Biochemist: Which surface does this nanobody cover on its target, a bacterial HTH ArsR-type domain-containing protein?

The target sequence: MSTPQPEEIQQVTQMFKMLSDPTRLKILLSLQEGERNVTSIAGEVHMEQSAVSHQLKLLKDNRIIKSERQGKTILYSLDDKHVVDILQKTFEHIHHR

The starting nanobody: QVQLVESGGGLVQAGGSLRLSCAASGYTFSNGLAGWFRQAPGKEREGVAAMNMILESELYADSVKGRFTISRDKGKNTVYLQMDSLKPEDTATYYCAARKVFTSSRGYQHWGQGTQVTVSS

Folding the sequences together gives this model.
Amino acid sequence: MSTPQPEEIQQVTQMFKMLSDPTRLKILLSLQEGERNVTSIAGEVHMEQSAVSHQLKLLKDNRIIKSERQGKTILYSLDDKHVVDILQKTFEHIHHR
Amino acid sequence: QVQLVESGGGLVQAGGSLRLSCAASGYTFSNGLAGWFRQAPGKEREGVAAMNMILESELYADSVKGRFTISRDKGKNTVYLQMDSLKPEDTATYYCAARKVFTSSRGYQHWGQGTQVTVSS
Repeated sequence: MSTPQPEEIQQVTQMFKMLSDPTRLKILLSLQEGERNVTSIAGEVHMEQSAVSHQLKLLKDNRIIKSERQGKTILYSLDDKHVVDILQKTFEHIHHR
Repeated sequence: QVQLVESGGGLVQAGGSLRLSCAASGYTFSNGLAGWFRQAPGKEREGVAAMNMILESELYADSVKGRFTISRDKGKNTVYLQMDSLKPEDTATYYCAARKVFTSSRGYQHWGQGTQVTVSS
């Protein structure tokens, strides 16, 4: 039978919601250089670890970042190169103004 | 045309201090990442210090922590490296480098010509 279309508008809206928060954007900036644990991210963005952990969970649940357990530590990294490309273009656009 | 120009190098005795400057034209440091690198004769170039200008965060090589400080002057579009407690093993050519955020390239795209730092015993 026919293949149903995905609900693409809702998926795109959710992606932009994740990117539109200043705190989450700073976390993504911290991860652009590679994997980080929560302590390192919190230090780089100048925030409390509990606040950063909450935002990391939101980003992970929405597949913008991924995590890998390494012993007793969890390492986070960017998961979606298209999200990175969107962020790059957005920063380039702002610099042209 | 992006240009990075280092200055402030020279000859100094061990225990002394130097301040390196890197002025940019055709590029705005506040929009990206800046770093200082060094290369001694016969060795590979190594990162010394870096600054994410958006996050206002800094990273240092273990060999220079507590002795070197990266900073900037937003009004002058200039990045600095304050080098204190200099040791003979800090002798190298020091390079300023810059890159934009979220680039697909992992390396720095813009480099200065370098400035020589020589630390005598």

Structural biologist: It covers a hydrophobic patch between helices, including the target's L29 and F91, and the neighboring polar loop around Q32. All the structures and outcomes here are computed; none is measured. Numbering runs sequentially along each chain. Mutated residues belong to the binder, and the partners I name belong to the target.

Biochemist: The first step is F102Y, in CDR3. What happens?

Structural biologist: F102 nestles among the target's L28, L29, Q32, V84, L87, Q88 and F91, with a backbone hydrogen bond to Q32. Tyrosine ranks worse than the starting design, and its binding mode is uncertain. This largely hydrophobic pocket probably offers a hydroxyl little room or compensation.

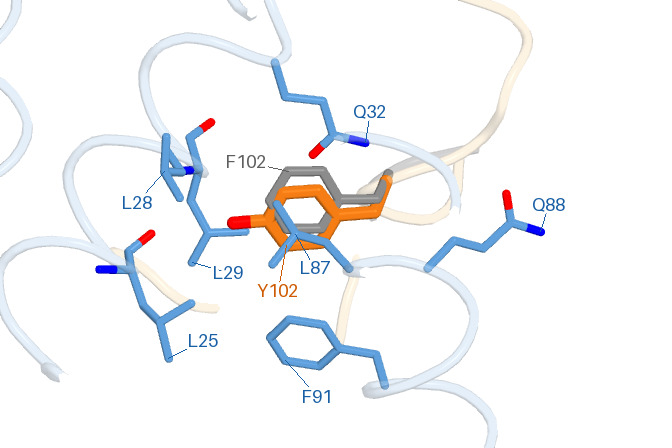
F102Y near the target's L28, L29, L87 and F91, with the old side chain gray, the new one orange and target residues blue. The close-ups each come from a single predicted structure, whose polar contacts are dashed; only those that persist from model to model count as bonds in the text.

Biochemist: And A50Y, in CDR2?

Structural biologist: A50 has no consistent partner. The mutation is predicted to be strongly beneficial and becomes the current lead. Y50 reaches the target's E33, plausibly filling space that alanine leaves empty. Elsewhere, the binder's L33 meets Q32, N52 hydrogen-bonds to the L29 backbone, and L55 trades a backbone bond to H46 for contact with E44.

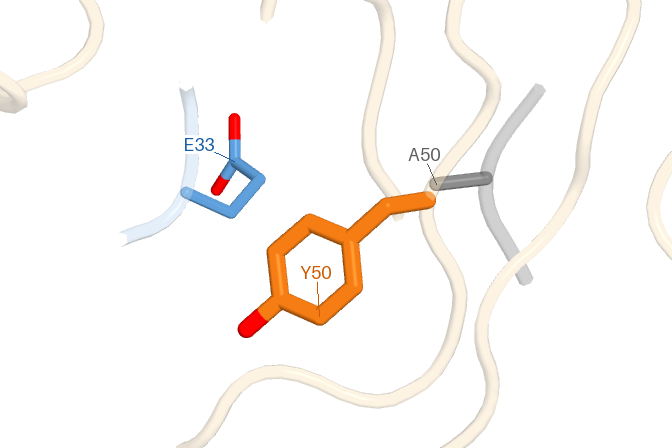
A50Y beside the target's E33.

Biochemist: What about N52A with K100Q?

Structural biologist: N52 makes that bond to the L29 backbone, while K100 in CDR3 grazes E92. The pair ranks far worse than the current lead, with no reliable placement. Alanine cannot supply the side-chain hydrogen bond, but the lost lysine charge could also matter.

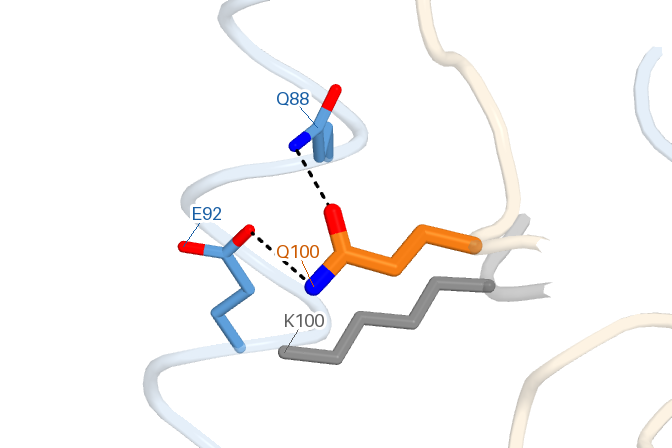
K100Q with the target's Q88 and E92.

Biochemist: How does N31G fare, in CDR1?

Structural biologist: N31 rests against the target's H95. Glycine is computed to be unfavorable. It only skims H95, and although the binder's V101 gains Q32, F102 loses a contact with L78. Removing the side chain may loosen this edge of the interface.

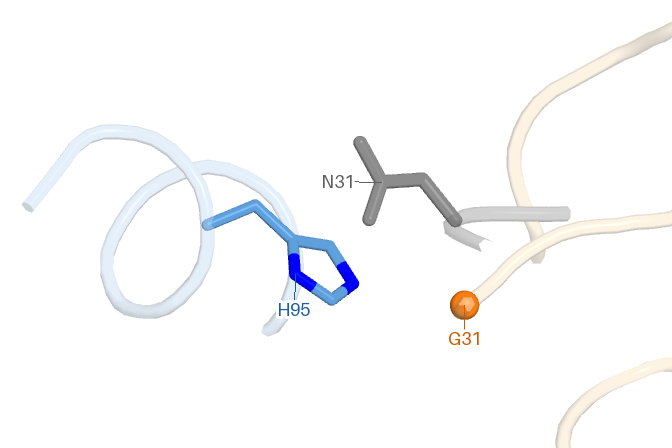
N31G near the target's H95.

Biochemist: Suppose N31I comes with Y108F.

Structural biologist: N31 lies against H95, and Y108 in CDR3 both contacts and hydrogen-bonds to E33. Together the mutations are predicted to be highly damaging, leaving the pose unresolved. Phenylalanine lacks the hydroxyl suited to that carboxylate, though isoleucine may share the blame.

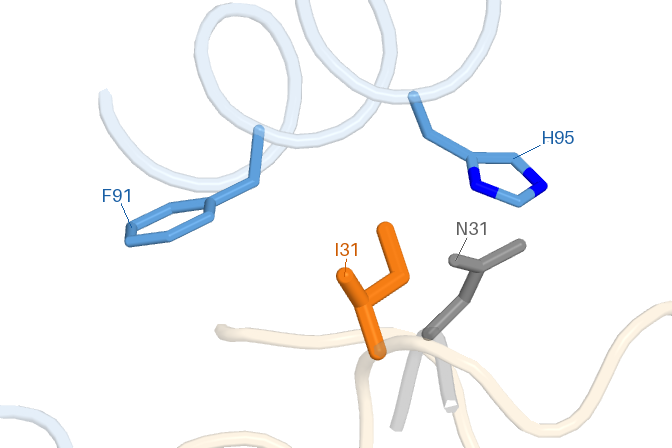
N31I with the target's F91 and H95.

Biochemist: And N31I with K100P and V101L?

Structural biologist: Besides N31 at H95 and K100 brushing E92, this alters V101, which sits against L29 and F91. The combination ranks much worse and gives no trustworthy complex. Proline might distort CDR3, or leucine crowd the patch; the effects cannot be separated.

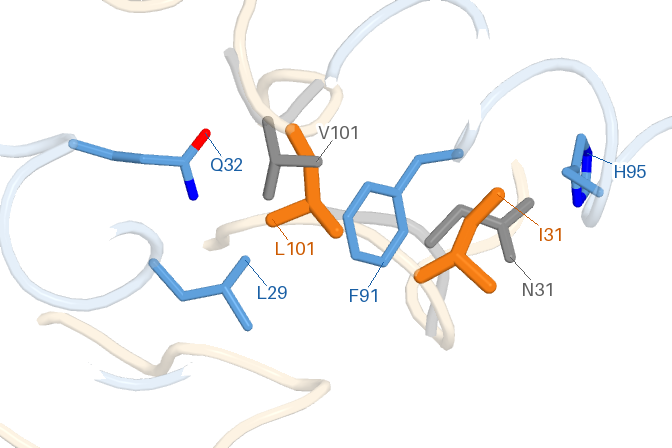
V101L and N31I with the target's L29, Q32, F91 and H95.

Biochemist: What does N31S do alone?

Structural biologist: It shortens the side chain touching H95, and is predicted to be deleterious. Serine keeps that contact and V101 gains Q32, but the binder's N52 and R99 lose their bonds to the target backbone, and F102 leaves L78. The cost may come from a small shift across the interface.

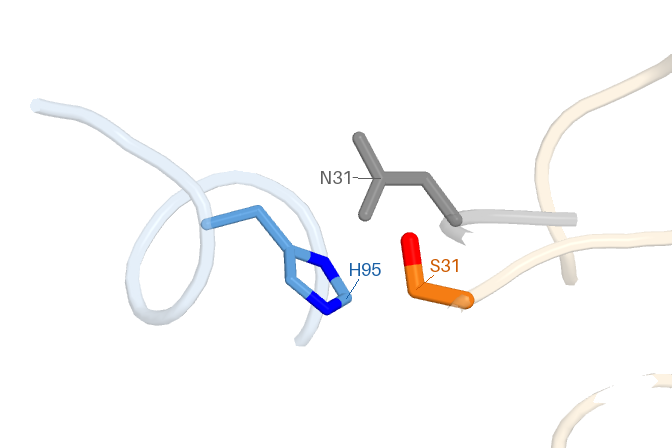
N31S beside the target's H95.

Biochemist: Next, N52K and L55N, both in CDR2?

Structural biologist: N52 bonds to the L29 backbone, and L55 lies across K26, L29, S30 and E44. The pair is computed to be very unfavorable, with no dependable docking. Lysine may be too long for the backbone bond, and asparagine offers less nonpolar surface than leucine. Either could be responsible.

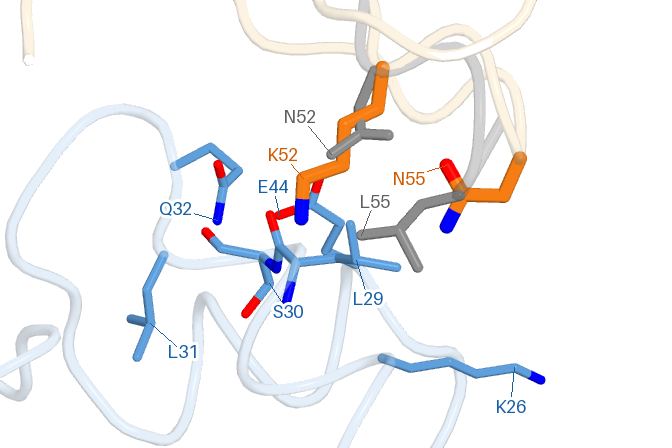
L55N and N52K, overlaid on the earlier design's pose, with the target's K26, L29, S30 and E44.

Biochemist: What about K100R?

Structural biologist: K100 has only glancing contact with E92. Arginine ranks worse, despite keeping the charge. It grazes Q32 instead; the binder's L33 gains E33 and V101 gains Q32, while N52 loses its bond and F102 loses L78. The bulkier group may nudge the loops out of position.

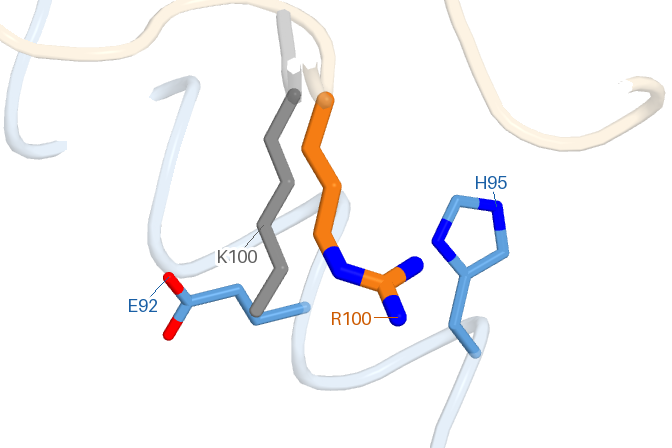
K100R with the target's E92 and H95.

Biochemist: And L55V?

Structural biologist: L55 spans K26, L29, S30 and E44. Valine is predicted to be severely deleterious, and the complex becomes uncertain. Both residues are hydrophobic, so leucine's reach and shape probably matter.

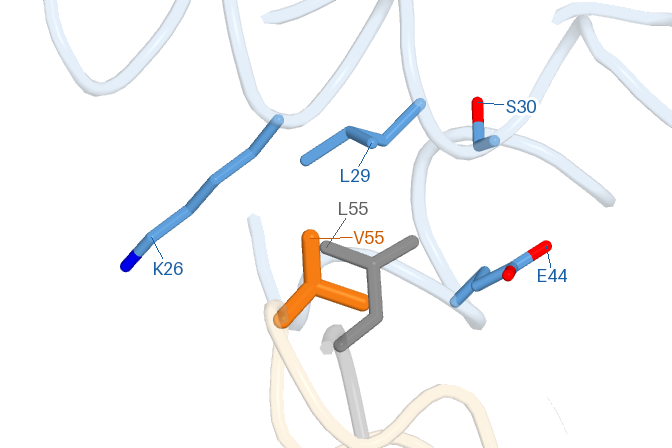
L55V among the target's K26, L29, S30 and E44.

Biochemist: How about L33R, in CDR1?

Structural biologist: The binder's L33 leans on the target's Q32. Arginine ranks far worse, without a credible pose. A long, charged side chain may fit poorly where leucine sits against the loop.

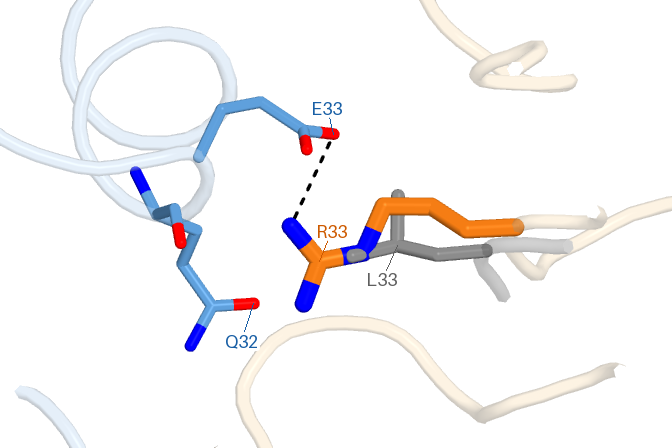
L33R near the target's Q32 and E33.

Biochemist: Then N31L, S57L and T103Q together?

Structural biologist: N31 contacts H95, S57 in CDR2 touches and hydrogen-bonds to E44, and T103 in CDR3 brushes Q88. The set is computed to be strongly unfavorable, and its placement is unclear. Leucine cannot replace serine's hydroxyl at E44, which is one possible cause.

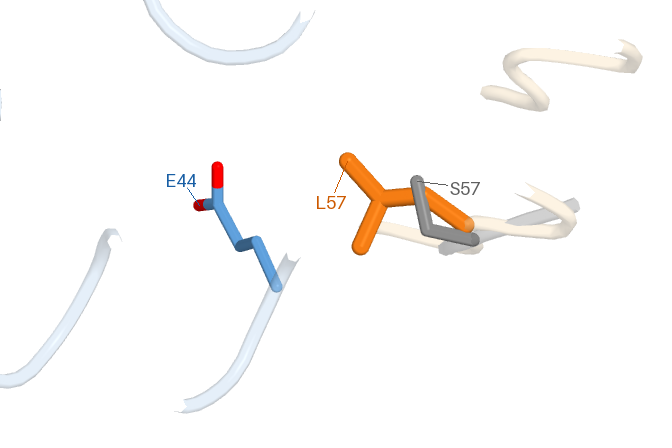
S57L beside the target's E44.

Biochemist: What of N31I, R99K and S104T?

Structural biologist: N31 meets H95. In CDR3, R99 bonds to the Q32 backbone and forms a salt bridge with E33, while S104 skims Q88. This step ranks much worse. I31 keeps H95, T104 grazes D85, and the binder's L33 gains E33. K99 keeps the salt bridge but loses the backbone bond, hinting that charge alone is insufficient, though the other mutations cloud that reading.

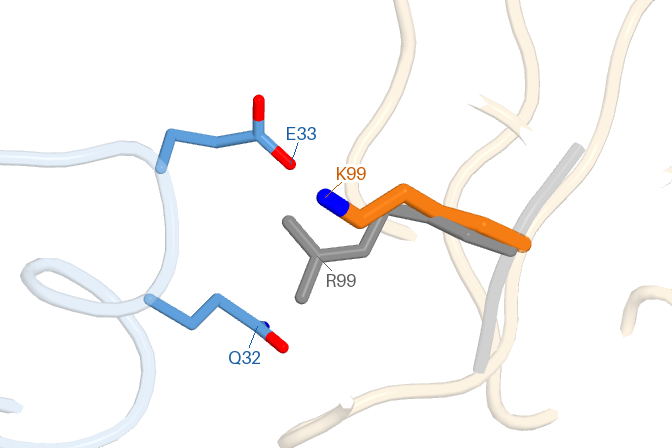
R99K with the target's Q32 and E33.

Biochemist: And S104R with R106Y, both in CDR3?

Structural biologist: S104 hardly reaches Q88, and R106 rests on G34. The pair is predicted to be advantageous and becomes the current lead. R104 forms a salt bridge with D85, and Y106 covers Q32, E33 and G34, although F102 loses V84. Both charge pairing and broader coverage of the loop could contribute.

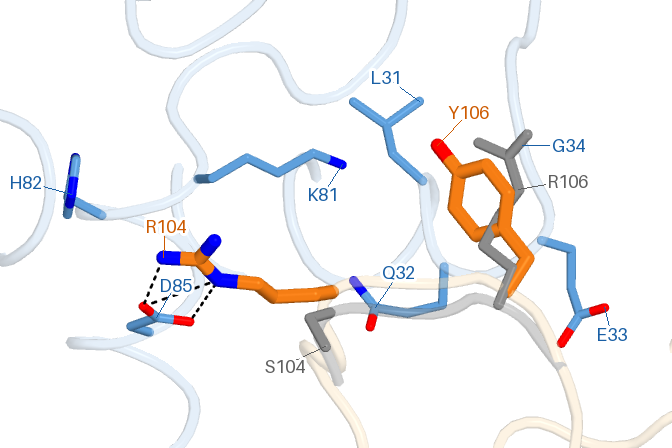
R106Y and S104R with the target's Q32, E33, G34, K81 and D85.

Biochemist: What happens with Y50F, N52F and T103I?

Structural biologist: Y50 lies against E33, N52 bonds to the L29 backbone, and T103 lightly touches V84 and Q88. The trio is predicted to be very damaging, with no convincing binding mode. Each mutation removes a polar group, and the bulky F52 cannot make asparagine's bond, but none is tested alone.

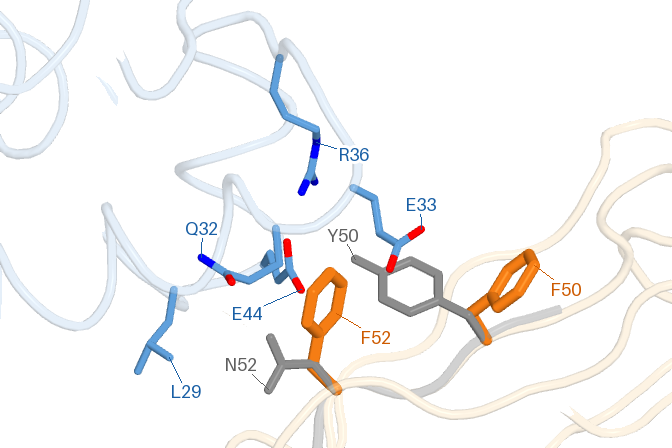
N52F and Y50F, overlaid on the earlier design's pose, with the target's L29, Q32, E33 and R36.

Biochemist: How about T28N, N31G and G107E?

Structural biologist: T28 in CDR1 and G107 in CDR3 have no regular partners, and N31 contacts H95. The combination ranks better and is carried forward as the current lead. N28 and E107 also lack steady contacts, G31 just skims H95, and the binder's R104 gains K81. These contacts do not explain the improvement. Since N31G alone ranks worse in an earlier lead, its effect may depend on context.

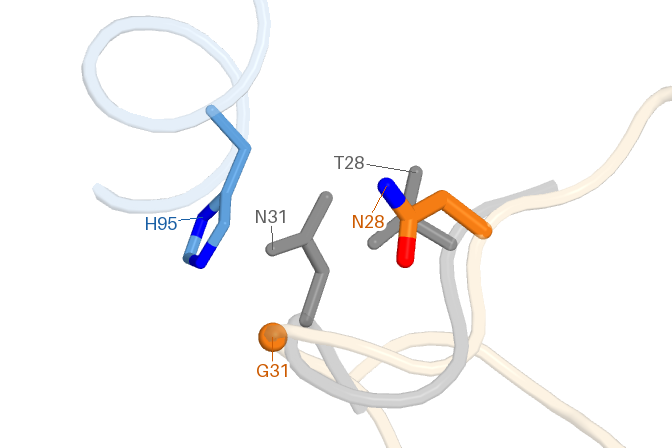
N31G and T28N, with the target's H95.

Biochemist: What if Y106R restores the arginine?

Structural biologist: Y106 covers Q32, E33 and G34. The reversal is computed to be unfavorable. R106 keeps E33 and G34 but loses Q32, even as the binder's R99 gains a salt bridge with E33 and F102 regains V84. This supports a contribution from tyrosine itself, probably through its flat ring lying along the loop.

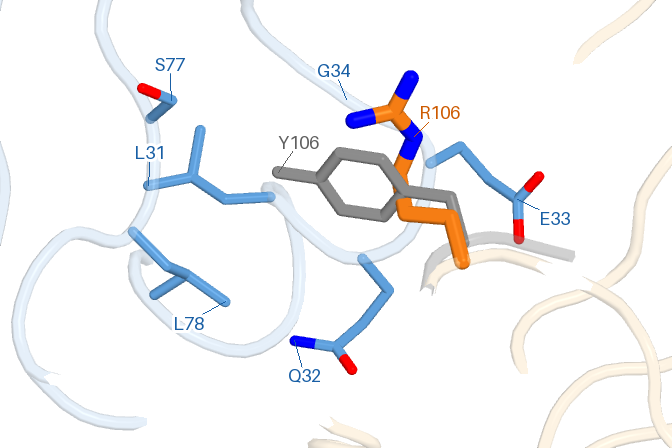
Y106R with the target's Q32, E33 and G34.

Biochemist: And L33R in this lead?

Structural biologist: The binder's L33 still rests on Q32. The mutation again ranks far worse. This time arginine contacts Q32 and E33 and forms a salt bridge with E33. That pairing apparently cannot offset the cost of fitting a large charged group here.

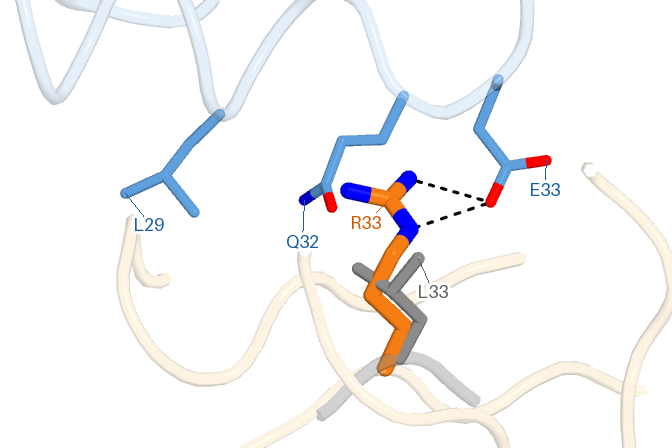
L33R with the target's L29, Q32 and E33.

Biochemist: What does R99N do?

Structural biologist: R99 hydrogen-bonds to the Q32 backbone. Asparagine is predicted to be strongly deleterious. It has no lasting target contact, though V101 gains Q32. Like lysine earlier, it misses the backbone bond, suggesting that arginine's reach and guanidinium group both matter.

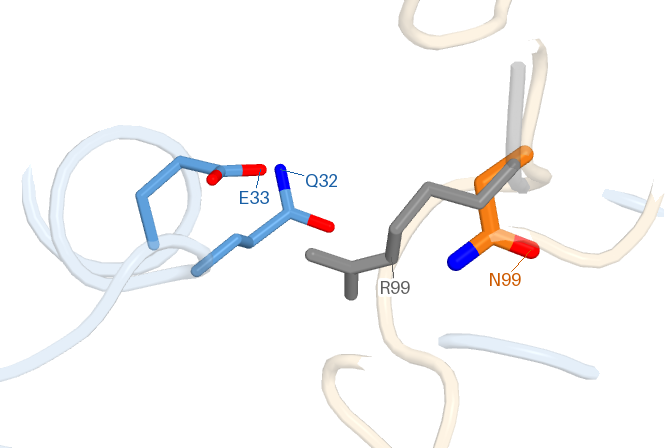
R99N near the target's Q32 and E33.

Biochemist: Which design is best overall?

Structural biologist: The one carrying T28N, N31G, A50Y, S104R, R106Y and G107E. It ranks far better than the start, and its interface is predicted with confidence.

Its sequence: QVQLVESGGGLVQAGGSLRLSCAASGYNFSGGLAGWFRQAPGKEREGVAYMNMILESELYADSVKGRFTISRDKGKNTVYLQMDSLKPEDTATYYCAARKVFTRSYEYQHWGQGTQVTVSS

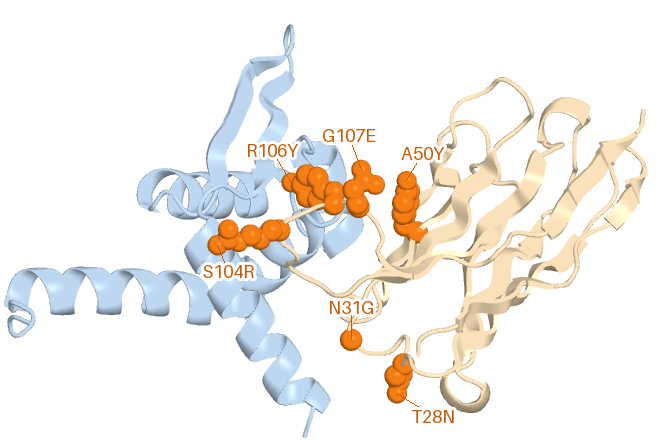
The final complex, with the target pale blue, the binder pale orange and side chains that differ from the start as orange spheres.

Biochemist: So what does this target want from a binder?

Structural biologist: The predictions favor well-fitted hydrophobic side chains on the helices: phenylalanine at binder position 102 among the target's L28, L29, L87 and F91, with I54 and V101 against L29 and F91, and leucine at 55 reaching from K26 to E44.

Along the target's Q32 to G34 loop, they favor tyrosines at binder positions 50 and 106, leucine at 33, and arginine at 99 bonding to the backbone. The best design also has polar links from the binder's N52 to the L29 backbone, S57 to E44, Y108 to E33 and R104 to D85, though those positions are only changed in combinations.

They argue against a hydroxyl on the ring at binder position 102, valine at 55, a shorter side chain at 99, and arginine at 33 or 100. Even conservative swaps can rank worse, and an added salt bridge does not guarantee a better predicted fit.